Interviewer: What is the target here?

Designer: It is a pyridine nucleotide-disulphide oxidoreductase dimerisation domain-containing protein, known from a marine sediment metagenome, and the chain shown may be only one domain of it. The binder is a 75-residue minibinder.

Interviewer: Here are the two chains, each numbered in sequence from its first residue.
Target sequence: MLAHVASAQGKIVAENIMGHEAIFDDRMIPITIYTHPQVSSVGLTPDQAKENGYEISLGNFPFSASGKANAIDESEGFVQIVADINSGEILGSQMVGPDVSELIHLIAFAMQSELLIKDLSEMIASHPTLSEAVVEAALSCIGKPLHTIKI
Starting binder: GAFDFDASADDSEEEMALVIALVDMIKYRVEDGGDPEDAKRILKRLLENNPDLSPEAKQKLEQALEYVEKRIEEQ

Predicted starting complex, target first:
Amino acid sequence: MLAHVASAQGKIVAENIMGHEAIFDDRMIPITIYTHPQVSSVGLTPDQAKENGYEISLGNFPFSASGKANAIDESEGFVQIVADINSGEILGSQMVGPDVSELIHLIAFAMQSELLIKDLSEMIASHPTLSEAVVEAALSCIGKPLHTIKI
Amino acid sequence: GAFDFDASADDSEEEMALVIALVDMIKYRVEDGGDPEDAKRILKRLLENNPDLSPEAKQKLEQALEYVEKRIEEQ
């Protein structure tokens, strides 16, 4: 196992992994603190993305709108996803709330796999789950969620 | 806590990086028309529930809370 994979669970790997094209991008390493509520992040913040010359789209979903979060009485917090408005590249995510230490890995894996925000928005999450908040935040990045179907 | 000084050097860097990321996120929510009362509740919860945060992280969260409270008063 590569050293950076083994140490991803809570510390930044400073060691160089010397191998063919083992290009290590620190942006893909998720960090979490186990505060109450939990806080997690991966990649660029909105400020960092703008500072790096990106034009960004921010997707956002509050856990107060999550059926699962309400069912477990942990409905404070939100999921934010930072995407490049032009390419749809997922630049980063910041989360505060229930089990965001686990949810952040959906973003980290999507970034590692070079998925676009549109791909993430099409993920099928079982219902009711906290993972639905990530899908809703991704939909928010590319447009407004469907509000109401009027018939 | 004061008892984590060596192992906490790396943990303090992660903690501070994440607190900065959270504060940046909250700033953009509030400035982009997000509900500042949500931000206020979250910041208060973090400060109240986590006495073992480093002094630097607490100060950053307290500054963010002051910012949010001023934005609420300016509505």
């Amino acid at each position: 196992m590569l050293a950076h994979v083994a140490s991803a669970q809570g510390k930044i790997v400073a060691e160089n992994i010397m191998g063919h094209e083992a290009i290590f991008d620190d942006r893909m390493i998720p960090i979490t603190i186990y505060t109450h509520p939990q806080v997690s992040s991966v990649g660029l913040t909105p400020d960092q993305a703008k500072e790096n010359g990106y034009e960004i789209s921010l997707g956002n979903f509050p856990f107060s709108a999550s059926g699962k979060a309400n069912a477990i009485d942990e409905s404070e917090g939100f999921v934010q996803i930072v995407a490049d408005i032009n390419s749809g590249e997922i630049l980063g995510s910041q989360m505060v709330g229930p089990d965001v230490s686990e949810l952040i890995h959906l973003i980290a894996f999507a970034m590692q796999s070079e998925l676009l925000i549109k791909d993430l928005s099409e993920m099928i999450a079982s219902h009711p789950t906290l993972s639905e908040a990530v899908v809703e935040a991704a939909l928010s990045c590319i447009g407004k969620p469907l509000h109401t179907i009027k018939i | 806590g004061a008892f984590d000084f060596d192992a906490s050097a790396d943990d303090s860097e992660e903690e501070m990086a994440l607190v900065i990321a959270l504060v940046d996120m909250i700033k953009y929510r509030v400035e982009d028309g997000g509900d500042p009362e949500d931000a206020k509740r979250i910041l208060k919860r973090l400060l109240e529930n986590n006495p073992d945060l480093s002094p630097e992280a607490k100060q950053k969260l307290e500054q963010a809370l002051e910012y949010v409270e001023k934005r609420i008063e300016e509505q």
How far should a reader trust what follows?

Designer: All the structures and outcomes discussed here are computational predictions from a structure prediction model, and none of them has been tested by experiment.

Interviewer: What does the site look like?

Designer: Much of it is the target's strands, with I31, I33, V39, F78 and V96 giving greasy surface and N60, Q80 and Q94 adding polar groups. Around them lie a loop at T35 to P37, a short stretch at T45 to K50 with the acidic D47, and another loop with the acidic E76. The binder lays two helices here. In helix 1, L18 packs against the target's I31 to I33 and V39 to S41, while Y28 sits over P46, D47, K50 and L58. In helix 2, R45 pairs with E76, and N49 hydrogen-bonds to the backbone of H36.

Interviewer: The first variant is A21L+R41N. What do those positions do beforehand?

Designer: A21, in helix 1, only grazes the target's S41, T45 and Q94. R41, in helix 2, is marginal too, close to E76 without a firm contact. The variant scores level with the starting design, which stays the current lead. L21 now packs against T45, and N41 remains marginal. Elsewhere, L18 loses S40 and D24 loses its hydrogen bond to T45, so the new contact may simply be offset by those losses.

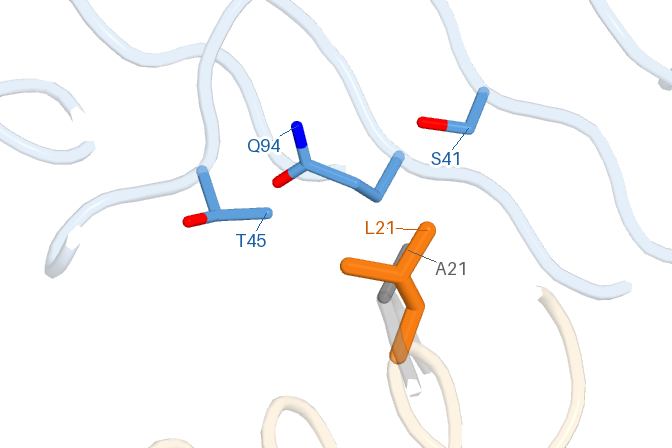
A21L in close-up, with the old side chain in gray, the new one in orange and the target's S41, T45 and Q94 in blue. These views use one predicted model apiece and draw its polar contacts as dashes; a bond that most other predictions lack is treated as absent in the text.

Interviewer: Next is R29T, also in helix 1. What does the arginine hold?

Designer: R29 hydrogen-bonds to the target's N60 and packs on N60 and F78. The change is predicted to be tolerated, with no real gain or loss, so the lead doesn't move. T29 hydrogen-bonds to N60 and Q80 and still packs on F78. A small polar side chain seems able to stand in for the long charged one.

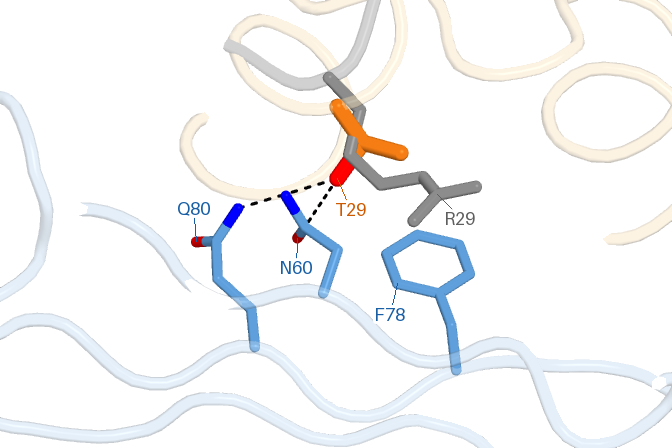
R29T in close-up, with the target's N60, F78 and Q80.

Interviewer: Then A17G, in the same helix.

Designer: A17 has only a slight contact with the target's I31. The calculation sees almost no difference, and the current lead stands. G17 has no steady contact with the target. Since the alanine contributes so little there, losing its methyl group probably costs little.

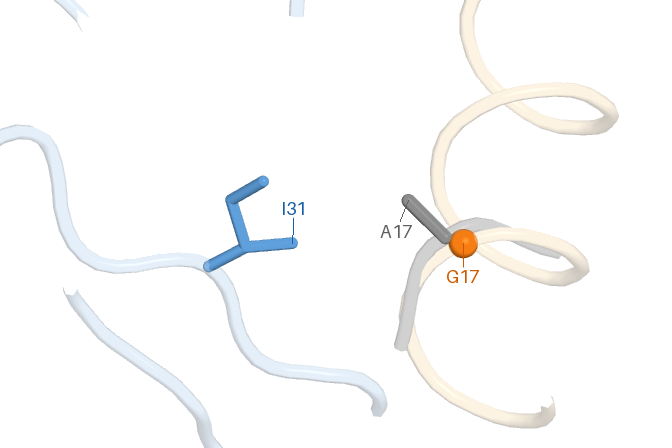
A17G in close-up, with the target's I31.

Interviewer: R45E reverses a charge in helix 2. What is at stake?

Designer: R45 packs on the target's E76 and forms a salt bridge with it. Even so, the variant ranks about even with the lead, which is kept. E45 puts a negative charge near E76's own, and N49 loses its hydrogen bond to the H36 backbone. Like charges should repel, so the contacts don't explain why the predicted cost is so small.

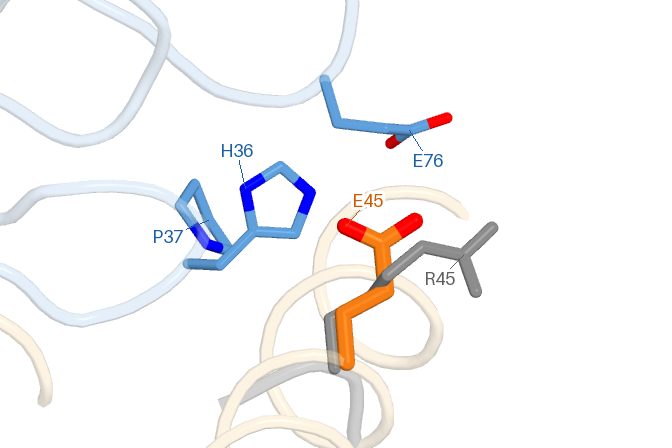
R45E in close-up, with the target's H36, P37 and E76.

Interviewer: Back to position 29, this time with R29I on the starting design.

Designer: The arginine's contacts are the ones described before: a hydrogen bond to N60, and packing on N60 and F78. This change is predicted to be advantageous, and the variant becomes the current lead. I29 gives up the hydrogen bond but keeps the packing on both target residues. A likely reason is that a fully nonpolar side chain suits the aromatic F78 better than a charged one. The threonine at this position, smaller and partly polar, brings no such gain.

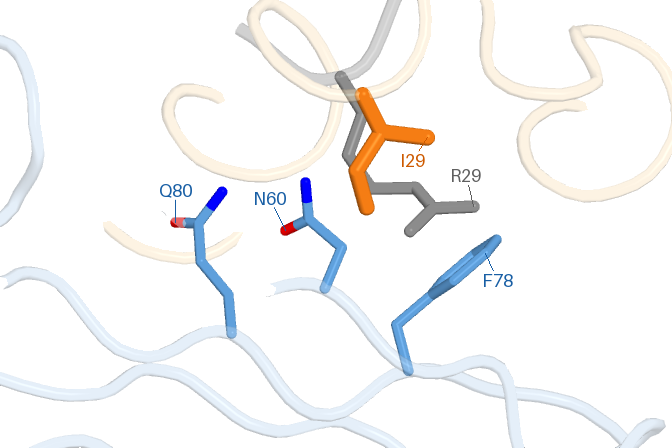
R29I in close-up, with the target's N60, F78 and Q80.

Interviewer: A21L now comes alone, on the lead that carries I29. Does A21 touch anything new?

Designer: No, it still only brushes S41, T45 and Q94. Here the change is predicted to be strongly damaging, and the lead is unchanged. L21 packs on T45, but D24 loses both its hydrogen bond to T45 and its packing there, and L18 loses S40. Crowding around T45 is a plausible cause. Still, the same leucine is neutral beside N41 on the starting design, so its effect seems to depend on its surroundings.

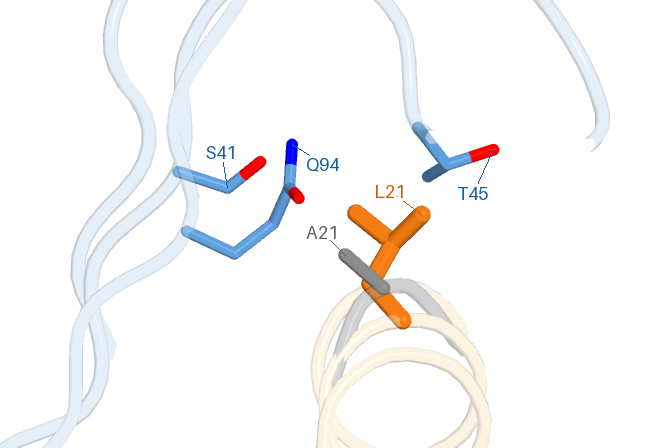
A21L in close-up on the lead carrying I29, with the target's S41, T45 and Q94.

Interviewer: The next variant is G1R+Y28F. What do the two positions contribute?

Designer: G1, in the loop at the start of the chain, has no steady contact with the target. Y28 packs on P46, D47, K50 and L58 and hydrogen-bonds to D47 and K50. The pair is predicted to weaken binding, and the lead stays put. F28 keeps all the packing but loses both hydrogen bonds, while R1 still touches nothing steadily. The missing hydroxyl is the likelier culprit, though the two changes are never tested apart.

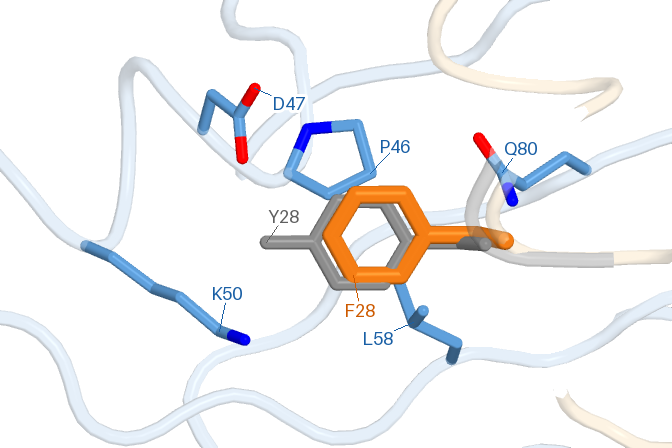
Y28F in close-up, with the target's P46, D47, K50, L58 and Q80.

Interviewer: D24N, in helix 1, removes a charge. What does the aspartate do?

Designer: D24 hydrogen-bonds to the target's T45 and to the backbone of D47, and it packs on both residues. It also places its negative charge close to D47's. The calculation favors the change, so the current lead now carries N24 along with I29. N24 keeps the packing and the backbone hydrogen bond and adds one to the D47 side chain, though the one to T45 is gone. Relief from the repulsion between two acids is the probable reason.

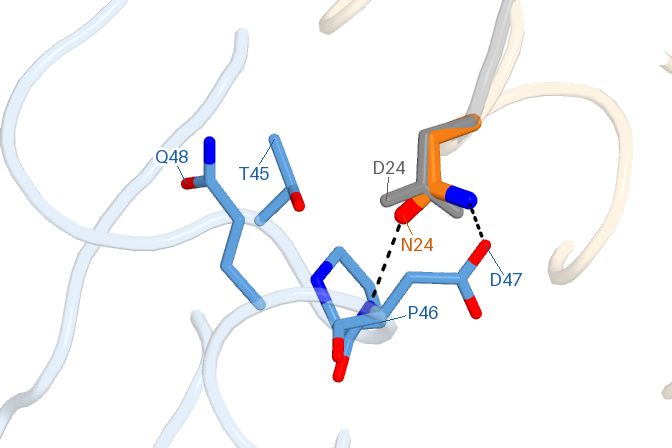
D24N in close-up, with the target's T45, P46, D47 and Q48.

Interviewer: L22Y puts a ring in the middle of helix 1. What does the leucine touch?

Designer: L22 packs on the target's V39 and V96. The variant scores far below the lead, which is retained. Y22 packs on the same two valines, but in helix 2 N49 loses its packing on H36, and just after it N50 loses its hydrogen bond to the H36 backbone. The tyrosine is bulkier and more polar than leucine, which may push the neighboring contacts out of place.

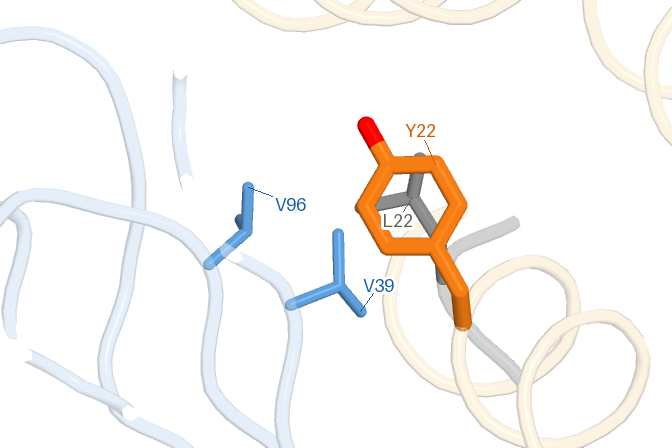
L22Y in close-up, with the target's V39 and V96.

Interviewer: Now R45M+L53D. What is there before?

Designer: In the current lead, R45 forms its salt bridge with E76. L53, in the loop after helix 2, lightly touches T35. Together the changes are disfavored by the calculation, and the lead holds. M45 packs on P37 and E76 but cannot pair with E76's charge, and D53 still only skims T35. The lost salt bridge may matter, but the new acid at 53 could be just as responsible.

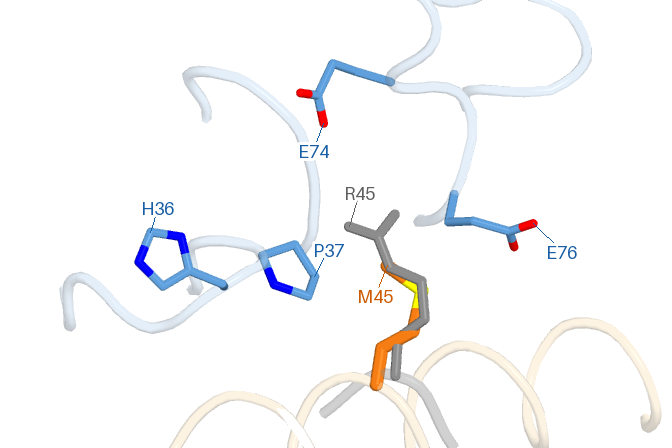
R45M in close-up, with the target's H36, P37, E74 and E76.

Interviewer: M25E, in helix 1, swaps a greasy side chain for an acid. Where does M25 sit?

Designer: It packs on the target's Q80, Q94, M95 and V96. The change is predicted to bind much more weakly, and the lead remains. E25 touches F78, Q80 and Q94 but loses M95 and V96. A negative charge is a poor match for a surface with so much nonpolar character, which probably explains the drop.

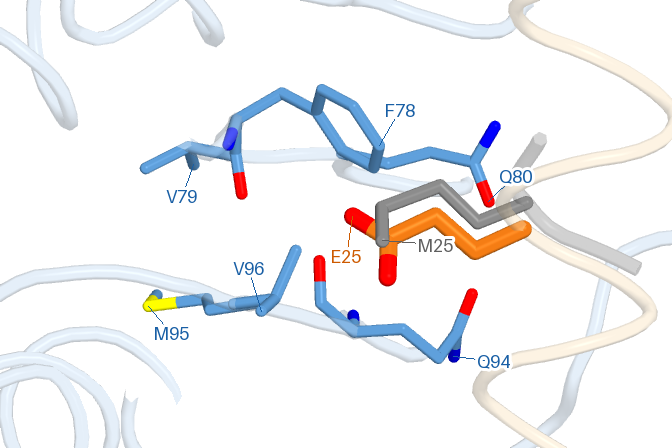
M25E in close-up, with the target's F78, V79, Q80, Q94, M95 and V96.

Interviewer: The next variant is D38L+I42T, both in helix 2.

Designer: D38 packs on the target's F78, while I42 packs on P37, E76, G77 and V96. The pair scores above the lead and replaces it. L38 now packs on P62, S64, E76 and F78. T42 keeps G77 and V96, loses P37 and E76, and hydrogen-bonds to the G77 backbone. Swapping an acid for a nonpolar side chain beside F78 is a sensible explanation, but the calculation doesn't show how much each change contributes.

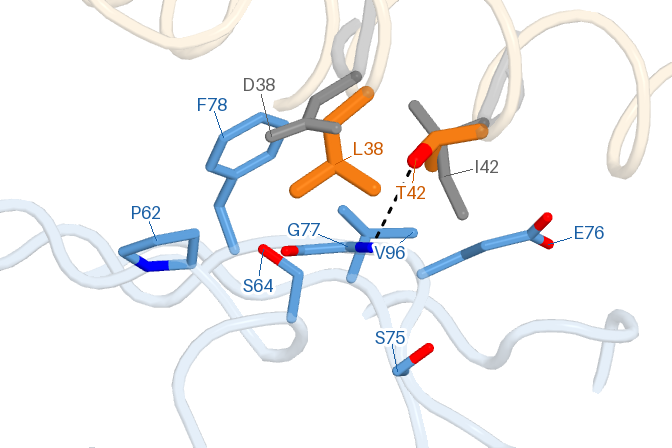
D38L and I42T in close-up, with the target's P62, S64, S75, E76, G77, F78 and V96.

Interviewer: F5Y is in the loop ahead of helix 1. Does F5 meet the target?

Designer: Not steadily. The variant is predicted to bind about as well as the lead, so nothing is carried forward. Y5 makes only faint contact with the target's M1 and A3, too little to expect much from the added hydroxyl.

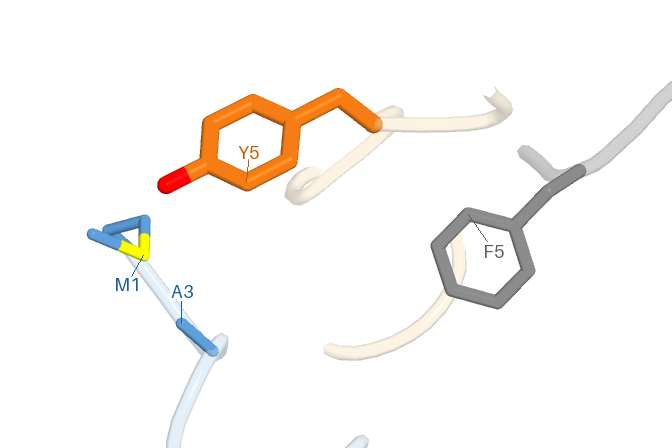
F5Y in close-up, with the old binder laid onto the new pose and the target's M1 and A3.

Interviewer: Position 45 returns with R45K. What does the arginine do in this lead?

Designer: It packs on E76 and holds the salt bridge to it. The lysine is predicted to be tolerated, with no clear advantage, and the lead keeps its arginine. K45 forms salt bridges with the target's E74 and E76 and packs on H36, P37 and E76. Keeping the positive charge probably accounts for the even result.

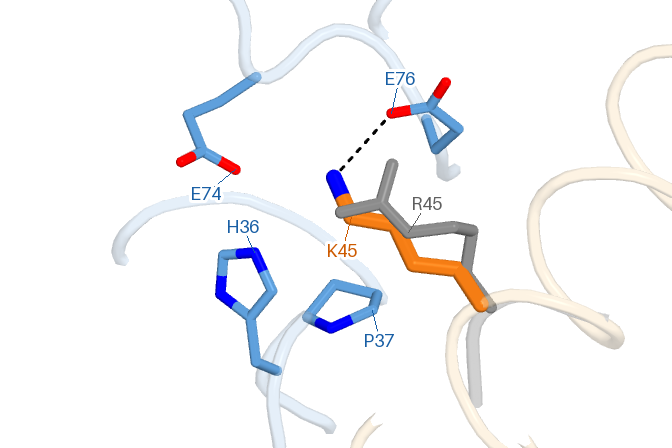
R45K in close-up, with the target's H36, P37, E74 and E76.

Interviewer: Then D11P+A21R, both in helix 1.

Designer: D11 has no steady contact, and A21 still just grazes S41, T45 and Q94. The calculation puts this variant level with the lead, which doesn't change. P11 touches nothing steadily. R21 hydrogen-bonds to S41, Q48 and the G43 backbone, and packs on T45. Those added contacts bring no predicted gain, and the contacts don't show why. A cost from the proline could be hiding a benefit, but that is untested.

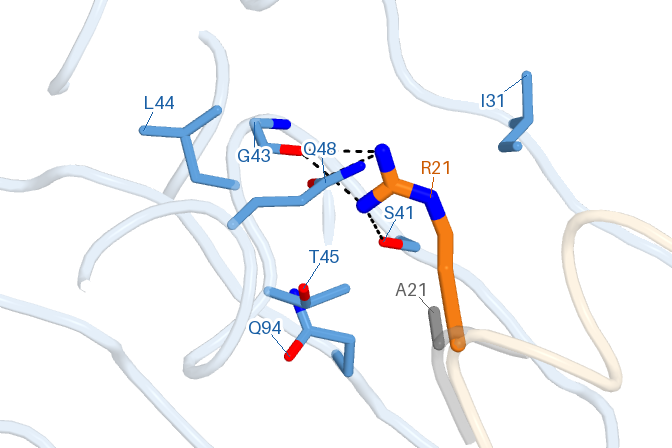
A21R in close-up, with the target's I31, S41, G43, L44, T45, Q48 and Q94.

Interviewer: A7P comes near the start of helix 1. Is A7 at the interface?

Designer: It has no steady contact with the target, and neither does P7. The predicted ranking is essentially unchanged, and the lead stays. A position without steady contacts probably has little direct say in the predicted binding.

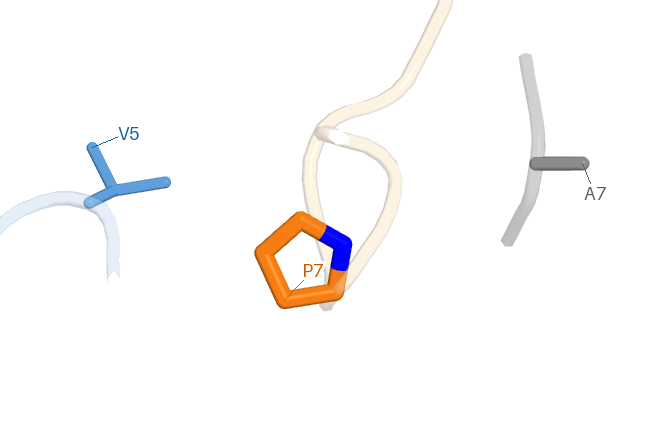
A7P in close-up, with the old binder laid onto the new pose and the target's V5.

Interviewer: And D6T, in the loop just before that helix?

Designer: D6 has no steady contact either. The variant comes out on a par with the lead, so it isn't adopted. T6 also leaves the target alone, which fits the flat result.

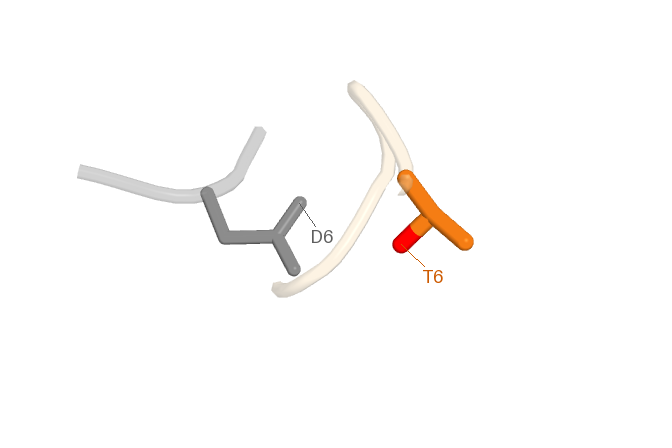
D6T in close-up, with the old binder laid onto the new pose and no target residue near enough to draw.

Interviewer: That is the last variant. Which design finishes best?

Designer: The one carrying R29I, D24N, D38L and I42T. It is predicted to rank far above the starting design, with a confidently modelled interface.
Final binder: GAFDFDASADDSEEEMALVIALVNMIKYIVEDGGDPELAKRTLKRLLENNPDLSPEAKQKLEQALEYVEKRIEEQ

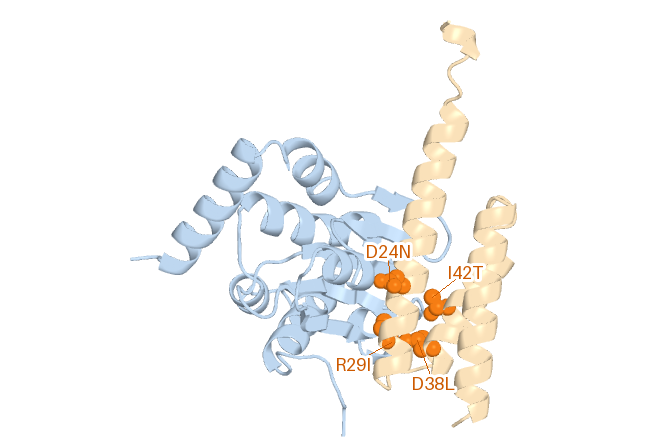
The whole final complex, with the target in pale blue, the binder in pale orange and the side chains that differ from the start as orange spheres.

Interviewer: So what does this target want from a binder?

Designer: The predictions favor a nonpolar face on helix 1. L18 covers the strands around I31 to I33 and V39 to S41, L22 sits on V39 and V96, and M25 packs on Q80, Q94 and V96. Tyrosine at 22 and glutamate at 25 are both strongly disfavored. At 29, beside F78, isoleucine does better than arginine, while threonine only matches arginine.

Around D47, the predictions favor side chains that hydrogen-bond without a negative charge. N24 fits that, and Y28 probably does too, though its phenylalanine variant also carries a change at position 1.

On helix 2, leucine at 38 and threonine at 42 are favored as a pair, against F78 and G77. At 45, near E76, arginine and lysine rank alike. Glutamate costs little on the starting design, so the salt bridge looks useful rather than essential, and methionine is tried only alongside L53D. N49 and N50 hydrogen-bond to the H36 backbone and are never varied themselves, so keeping them is the cautious choice.

Position 21 calls for care: leucine is neutral in one setting and strongly damaging in another, and arginine brings no gain in the one pair that includes it. Changes at 5, 6 and 7, away from the main contacts, barely register. The main things to avoid are an acid facing D47 or the nonpolar strands, and extra bulk where leucine 22 already fits.